Editing a minibinder against a bacterial DUF4390 protein

The target was a bacterial DUF4390 domain-containing protein, or possibly one domain of it: MTKRIWMFVLCAWLLAPSLAWSQDAHITDVIVTNTRDDLILYFGVDGCFTEDLELAIMNGVPTTFTFLVSLSRVRNFWMDKNLTSLEIRHTVKFNNLKDEFVITRSENNQKPIVVNSLSEAKKIMAEVENLNIAVLEDLERNHLYQVRIKAELKKITLPFYLHYAFRFFLFLWDFETDWYATDFMY

The starting design was a minibinder of 66 residues: RILSVYYAPDNGRRIVYEEDDDGTIYVYMESRDGRRELLARVRSSRELWEVLKELKRKYNLKIYIQ

Co-folded model of the target and the binder:
């Protein structure tokens, strides 16, 4: 009995480190809803900020998160029909001279948002709220739909002279979530 | 006006919310007989998000948009 318990503990320990190593960013807090006329999406990302990424931001490195959002109609016997594909970008830059974080969001026409704390900047960067993903009139009723969401930071655009120096460090800042999927009926 | 209906499994109750003319959103639990209990009153999309996250976490909701 004690040897079997030890074997399970060892196996769990080996598997547990791989689960703990799964510090991957993941999509959270997903809400699919609507206005009178439009399909609306809310979501966030957990685990997208490492200490190294925070340090890079504090040194003034511009950082861009990319969110991929798709809406599909689920079909029996056929491939799903893609109705919407969106690419959304959030960019943060720390201004050392003013001690300010400037965030722009593509879904808000790049209107700058200025905050003074890293904590607030991280929250704005990691959340997409009130995103219009479809016009309800364009959707067929009595069908199952699926929303798919992914977030990533795979490449940082650097000035030419910095590109060669930081290329090998970019993998320390990258994150990529799994695709999150949720269904709704209309 | 009903903007969205969240379907709670197993008991026929559902989460319904409506927007009035001034943009205030009322979130209800609606029973099978159509009676409604007010759960929240929100004035912004951020507040709506927080309320709906809490309700989804508390109940295992399926989404049905009308």
């Amino acid at each position: 009995m004690t040897k079997r318990i030890w074997m399970f503990v060892l196996c769990a320990w080996l598997l547990a480190p791989s689960l703990a190593w799964s510090q991957d960013a993941h999509i959270t807090d997903v809400i699919v809803t609507n206005t009178r006329d439009d399909l609306i999406l809310y979501f966030g990302v957990d685990g997208c900020f490492t200490e190294d990424l925070e340090l890079a931001i504090m040194n003034g490195v511009p950082t861009t998160f990319t969110f991929l959002v798709s809406l599909s109609r689920v079909r029996n016997f056929w491939m799903d029909k893609n109705l919407t594909s969106l690419e959304i970008r959030h960019t943060v830059k720390f201004n050392n001279l003013k001690d300010e974080f400037v965030i722009t969001r593509s879904e808000n026409n790049q209107k700058p948002i200025v905050v003074n704390s890293l904590s607030e900047a991280k929250k704005i960067m990691a959340e997409v709220e009130n995103l219009n993903i479809a016009v309800l009139e364009d959707l067929e009723r009595n069908h199952l739909y699926q929303v798919r969401i992914k977030a990533e930071l795979k490449k940082i655009t650097l000035p030419f002279y910095l590109h060669y120096a930081f290329r090998f460090f970019l993998f320390l800042w990258d994150f990529e979530t799994d695709w999150y999927a949720t269904d709704f009926m209309y | 006006r009903i903007l969205s209906v969240y379907y709670a499994p197993d008991n026929g109750r559902r989460i319904v919310y409506e927007e009035d003319d001034d943009g205030t959103i009322y979130v209800y639990m609606e029973s099978r007989d159509g009676r409604r209990e007010l759960l929240a009153r929100v004035r912004s999309s951020r507040e709506l998000w927080e309320v709906l996250k809490e309700l989804k976490r508390k109940y295992n909701l399926k989404i049905y948009i009308q």

The site centred on the target's strand residues I31, Y42 and F43, bordered by the charged D29, K123, E127 and E129. The binder laid its first helix across this surface. Its C-terminal tail lay near the target's V32, F184 and Y186, and its first strands approached the target's N34. All structures and binding outcomes here were computed, not measured. Each candidate was made from the working design, the best so far, and compared with it.

The first candidate, S45D/Y64F, left predicted binding essentially unchanged. On the helix, D45 kept the serine's contacts with the target's Y42 and N130 and added a hydrogen bond to N130. In the tail, F64 touched the target's M185 as the tyrosine had. The starting design stayed.

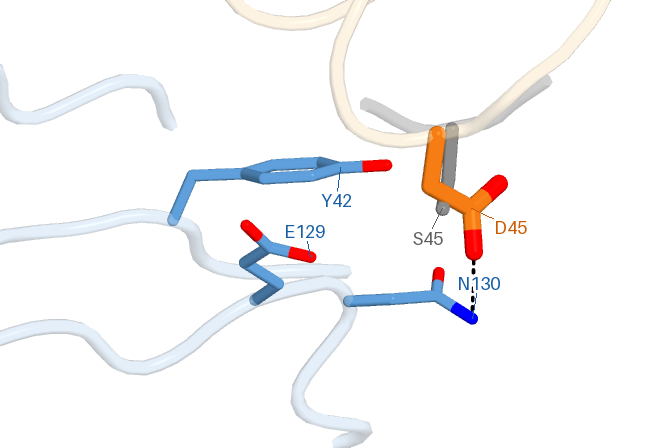
S45D beside the target's Y42, E129 and N130, with the old side chain in gray, the new one in orange and the target's residues in blue. The close-ups each come from a single predicted structure, whose polar contacts are dashed; some don't hold up in repeat predictions, and the text doesn't count them.

L3M/S4K/Y6S, all in the first strand, also ranked about level. M3 settled against the target's T35, which leucine had only grazed, K4 bonded to the target's N34 through its backbone, and S6 gave up the tyrosine's faint contacts. This strand appeared tolerant, and the edits were not kept.

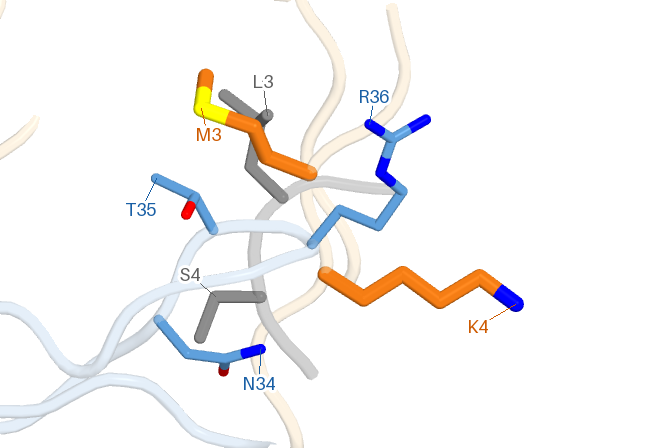
L3M/S4K near the target's N34, T35 and R36, with the old binder laid onto the new pose.

Next came W49Y/I63T, and it ranked higher. The helix's W49 had lain among the target's D29, I31, Y42, F43, E127 and E129, hydrogen bonding to the backbone of D29. Y49 kept most of that packing and extended the hydrogen bonding to the backbone of the target's F43 and G44. A tyrosine hydroxyl can both donate and accept, which plausibly suited this pocket. In the tail, T63 still touched the target's V32 and F184 but lost a backbone bond to M185. Meanwhile, the binder's E50 gained a salt bridge to the target's K123. Neither edit was tested alone, and both entered the working design.

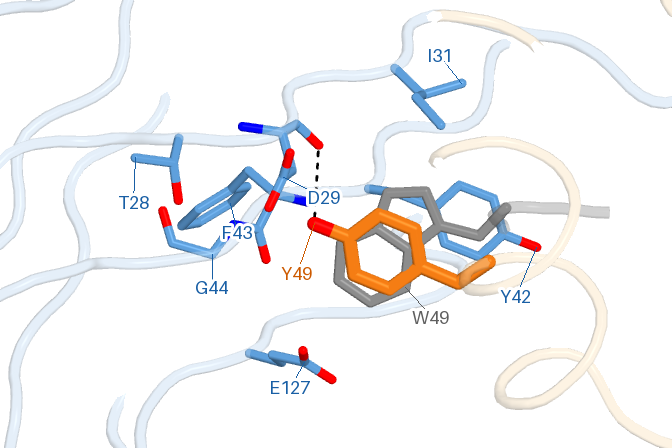
W49Y among the target's D29, I31, Y42, F43, G44 and E127.

I2L/V5T made no appreciable difference to predicted binding. L2 met the target's T35 just as isoleucine had, and T5, like the valine, only brushed the target near N34. These conservative strand edits were left behind.

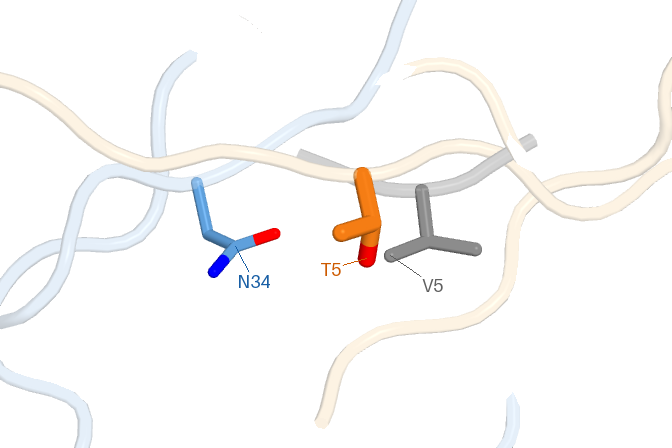
V5T near the target's N34.

S4L/L52W scored below the working design. Position 4 stayed at the fringe of the target's T33 and N34, and on the helix W52 rested against the target's I31, as leucine had. Elsewhere, the binder's R46 lost a backbone hydrogen bond to the target's E129, and its I65 lost touch with the target's L39. The bulky tryptophan may have shifted the fit, though the edited residues' own contacts did not explain the drop.

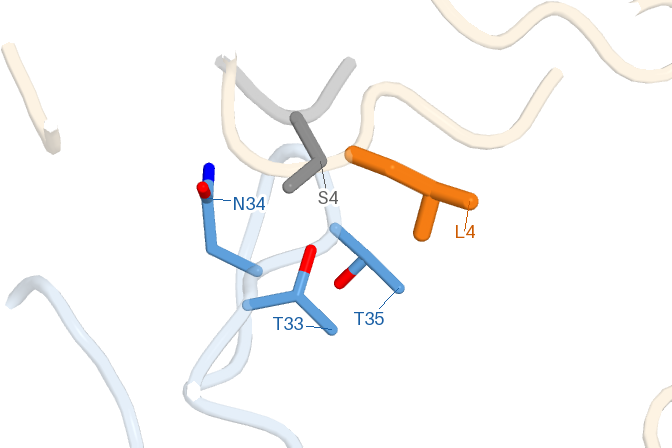
S4L near the target's T33, N34 and T35.

With Y49F/E50P, predicted binding was greatly reduced. F49 kept the ring's packing but, lacking the hydroxyl, made no hydrogen bonds to the backbone of the target's D29, F43 and G44. P50 gave up the salt bridge to the target's K123, and proline also tends to disrupt a helix. Either edit could have accounted for much of the loss.

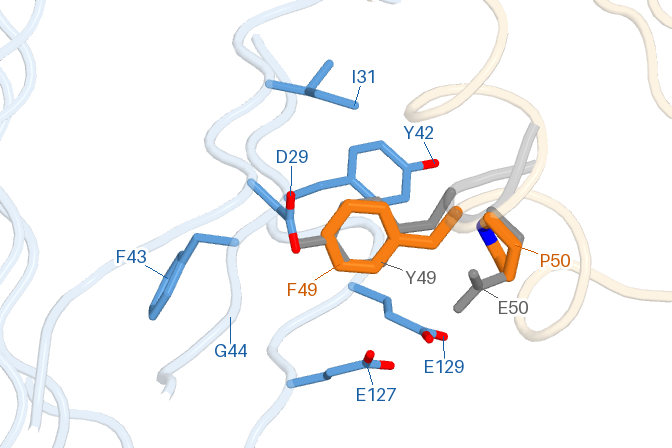
Y49F/E50P by the target's D29, I31, Y42, F43, G44, E127 and E129.

R1E/Y49W/T63I, which restored the starting residues at 49 and 63, ranked lower. Position 1 made no stable contact either way. I63 regained its backbone bond to the target's M185, but W49 lost the bonds to the target's F43 and G44, and the binder's E50 no longer paired with the target's K123. This supported the Y49 and T63 pair without separating them.

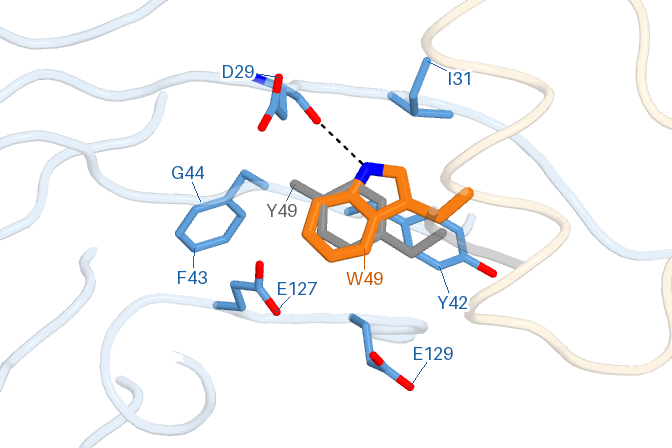
Y49W among the target's D29, I31, Y42, F43, G44 and E127.

Predicted binding was also reduced by Y6F/K53G. F6 widened its contact from the target's I31 to V32 and T33. On the helix, K53 had lain against the target's D29 and formed a salt bridge with E127, and glycine did neither. Losing that charge pair, together with glycine's poor fit to helices, seemed the likelier cause.

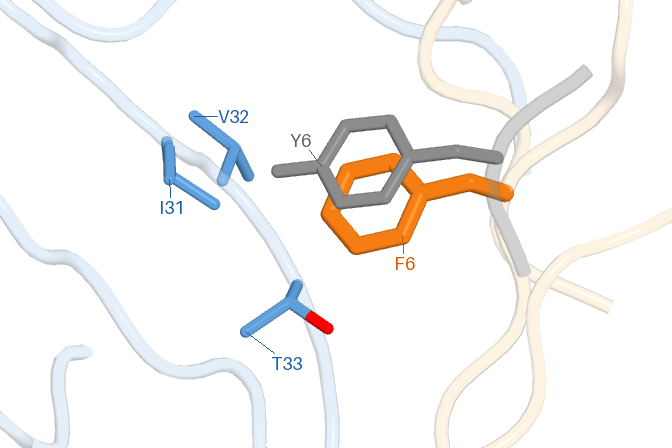
Y6F beside the target's I31, V32 and T33.

L3Q/Y6F scored about the same as the working design, which stayed in place. Q3 leaned on the target's T35, while F6 this time held no lasting contact. Since Y6F appeared harmless here, suspicion for the previous loss fell more firmly on K53G.

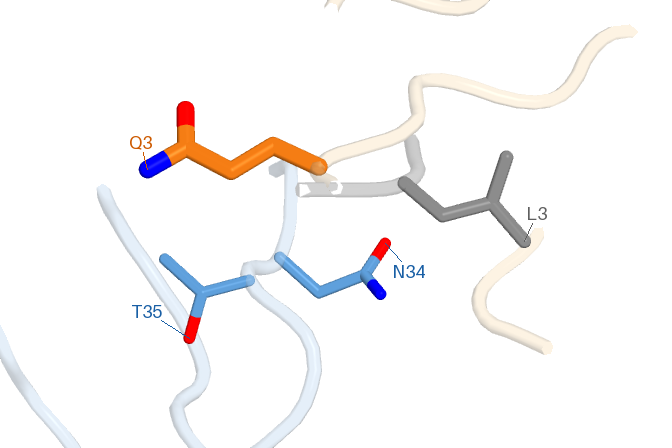
L3Q near the target's N34 and T35.

The helix pair S45N/L48F ranked lower. N45 added the target's E129 to the serine's contact with N130, and F48 pressed against the target's Y42, which leucine had scarcely reached. The contacts offered no clear reason for the decline, and more contact evidently did not guarantee better predicted binding.

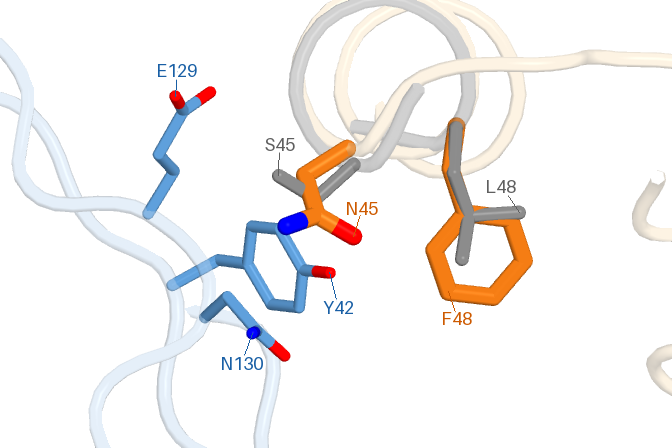
S45N/L48F by the target's Y42, E129 and N130.

R46K/L52Q scored far below the working design. R46 had lain against the target's K123 and E129 and formed a salt bridge with E127. The shorter lysine was left with only an unfavorable proximity to K123. Q52 added a hydrogen bond to the target's T33, but set a polar amide against the hydrophobic I31. The binder's Y49 also lost its bond to the target's G44, and the binder's E50 its salt bridge, suggesting a disturbance along the helix.

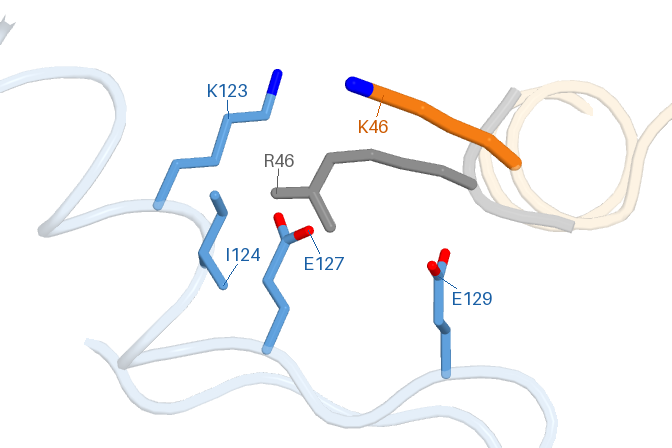
R46K near the target's K123, I124, E127 and E129.

R1E/K53W likewise ranked much lower. Position 1 again stayed clear of the target. W53 touched the target's D29 and I31 and hydrogen bonded to D29, but could not replace the salt bridge to E127. A turn away, the binder's Y49 lost its hold on the target's G44 and E127. With both glycine and tryptophan faring poorly, the acidic rim appeared to favor lysine's positive charge.

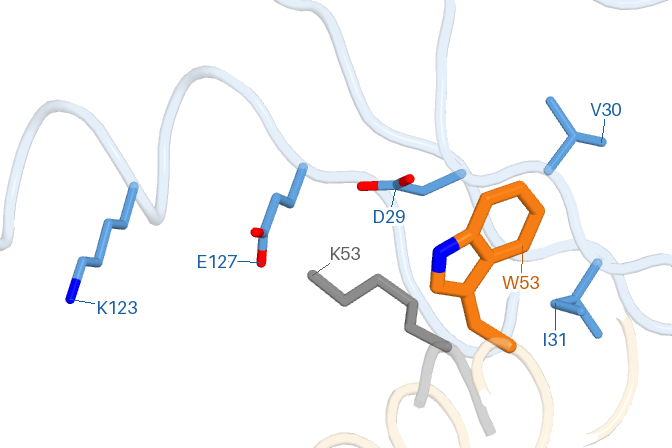
K53W by the target's D29, V30, I31, K123 and E127.

For R1Y/S45E/K56E, predicted binding was sharply reduced. Y1 found no partner, and E45 hydrogen bonded to the target's N130. Farther along the helix, E56 lost the lysine's hydrogen bond to the backbone of the target's V30, as a carboxylate cannot donate to a carbonyl. Added negative charge near an acidic surface may also have hurt, although aspartate at 45 had been tolerated in the starting design.

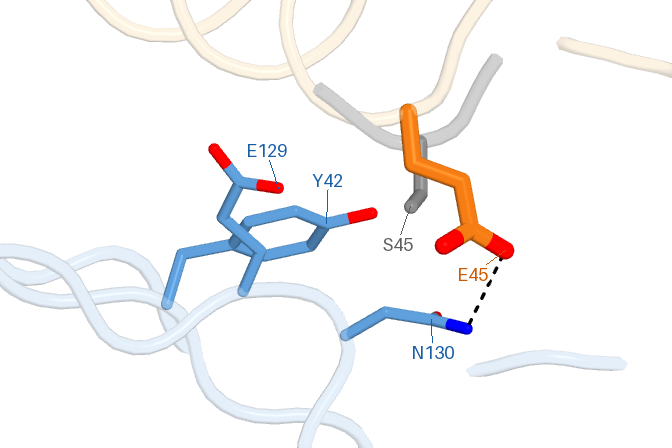
S45E beside the target's Y42, E129 and N130.

L3N/E50L/L52Q fell far below the working design too. N3 gained a hydrogen bond to the backbone of the target's R36, and Q52 again bonded to the target's T33. However, L50 forfeited the salt bridge to the target's K123, and the binder's Y49 once more lost its bond to the target's G44. That loss accompanied both Q52 candidates, hinting that glutamine seated the helix poorly.

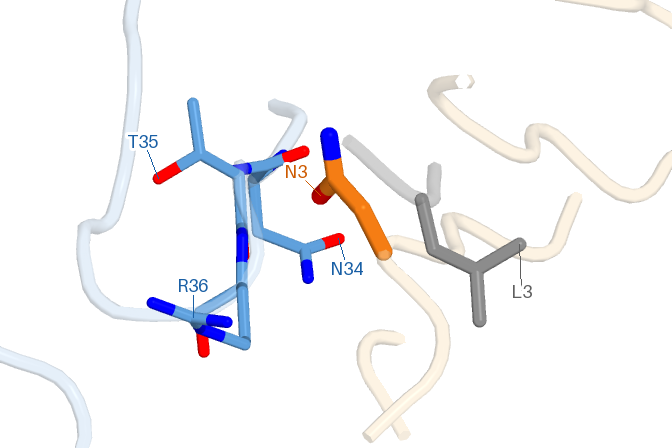
L3N near the target's N34, T35 and R36.

With L3G/Y6G/L52F, predicted binding was improved. G3 remained marginal to the interface, and G6 surrendered the tyrosine's contact with the target's I31. Where L52 had touched only the target's I31, F52 spanned I31 and Y42. Phenylalanine perhaps fitted this hydrophobic patch better than either leucine or the larger tryptophan, though the glycines may have contributed by making room. All three edits were carried into the working design.

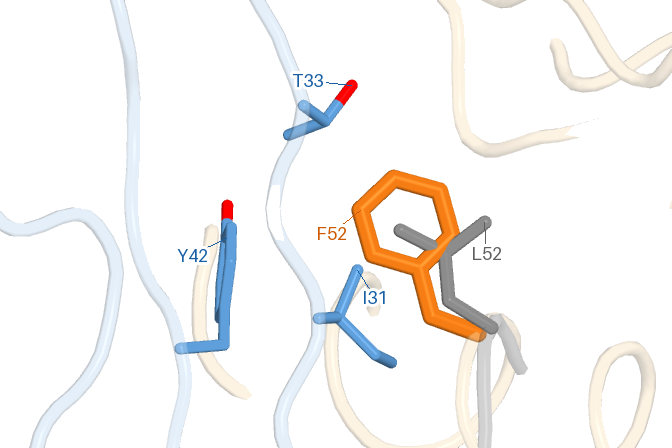
L52F beside the target's I31, T33 and Y42.

F52L/K56M ranked lower than this new working design. L52 lost the target's Y42 and scarcely reached I31. M56 touched the target's I31 but gave up the hydrogen bond to the backbone of V30. The result fitted a role for both the ring and the lysine, without apportioning it.

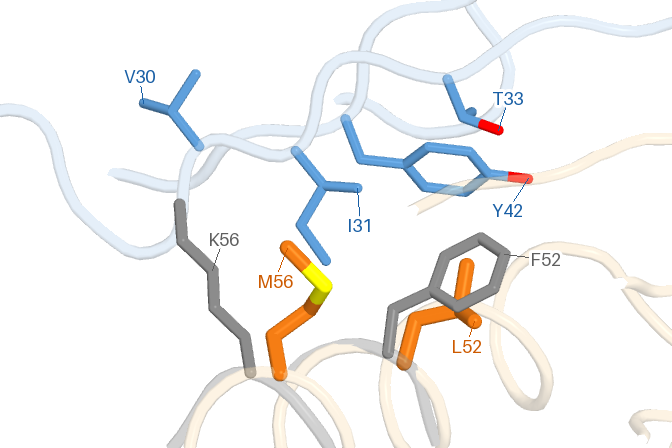
F52L/K56M by the target's V30, I31, T33 and Y42.

R46Y/I65T also scored below the working design. Y46 lay against the target's K123 and bonded to E129 through its backbone, but lost the arginine's salt bridge with E129. In the tail, I65 had nestled among the target's V32, T33, N34, L39, F184 and Y186, whereas the smaller, polar T65 merely skimmed M185. The binder's Q66 also lost a backbone bond to the target's R141, suggesting that the tail had come loose.

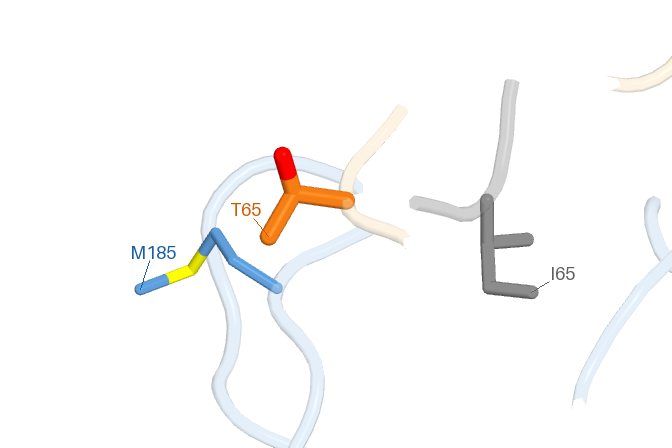
I65T near the target's M185, with the old binder laid onto the new pose.

The best design overall therefore carried L3G/Y6G/W49Y/L52F/I63T, and it ranked far higher than the start, with a confidently predicted interface: RIGSVGYAPDNGRRIVYEEDDDGTIYVYMESRDGRRELLARVRSSRELYEVFKELKRKYNLKTYIQ

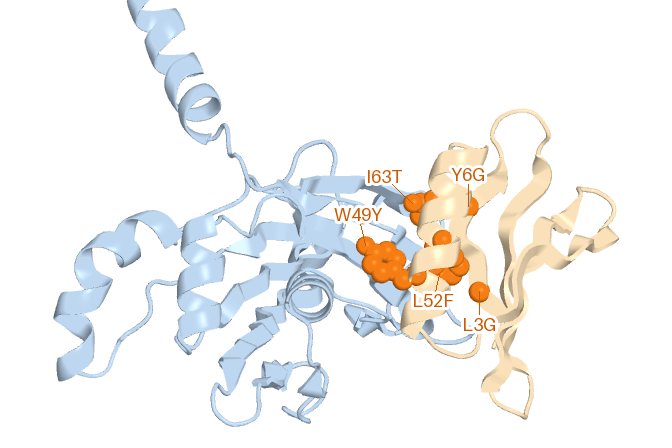
The whole final complex, with the target in pale blue, the binder in pale orange and the side chains that differ from the start as orange spheres.

Although edits always came in groups, the predictions favored a consistent pattern, centred on the binder's helix. They favored tyrosine at 49, with its ring against the target's I31, Y42 and F43 and its hydroxyl available to the target's backbone, and phenylalanine at 52, bridging the target's I31 and Y42. Around that core they favored R46 and K53 facing the target's acidic E127, E129 and D29, E50 paired with the target's K123, and K56 donating to the backbone of the target's V30. In the tail, they favored a hydrophobic I65 near the target's L39, F184 and Y186, with threonine accommodated at 63.

The binder's first strand accepted many side chains. The changes that the predictions argued against lay mainly in the helix and tail: removing the hydroxyl at 49, placing glutamine or tryptophan at 52, putting proline or glycine in the helix, stripping or reversing its charges, and making 65 small and polar.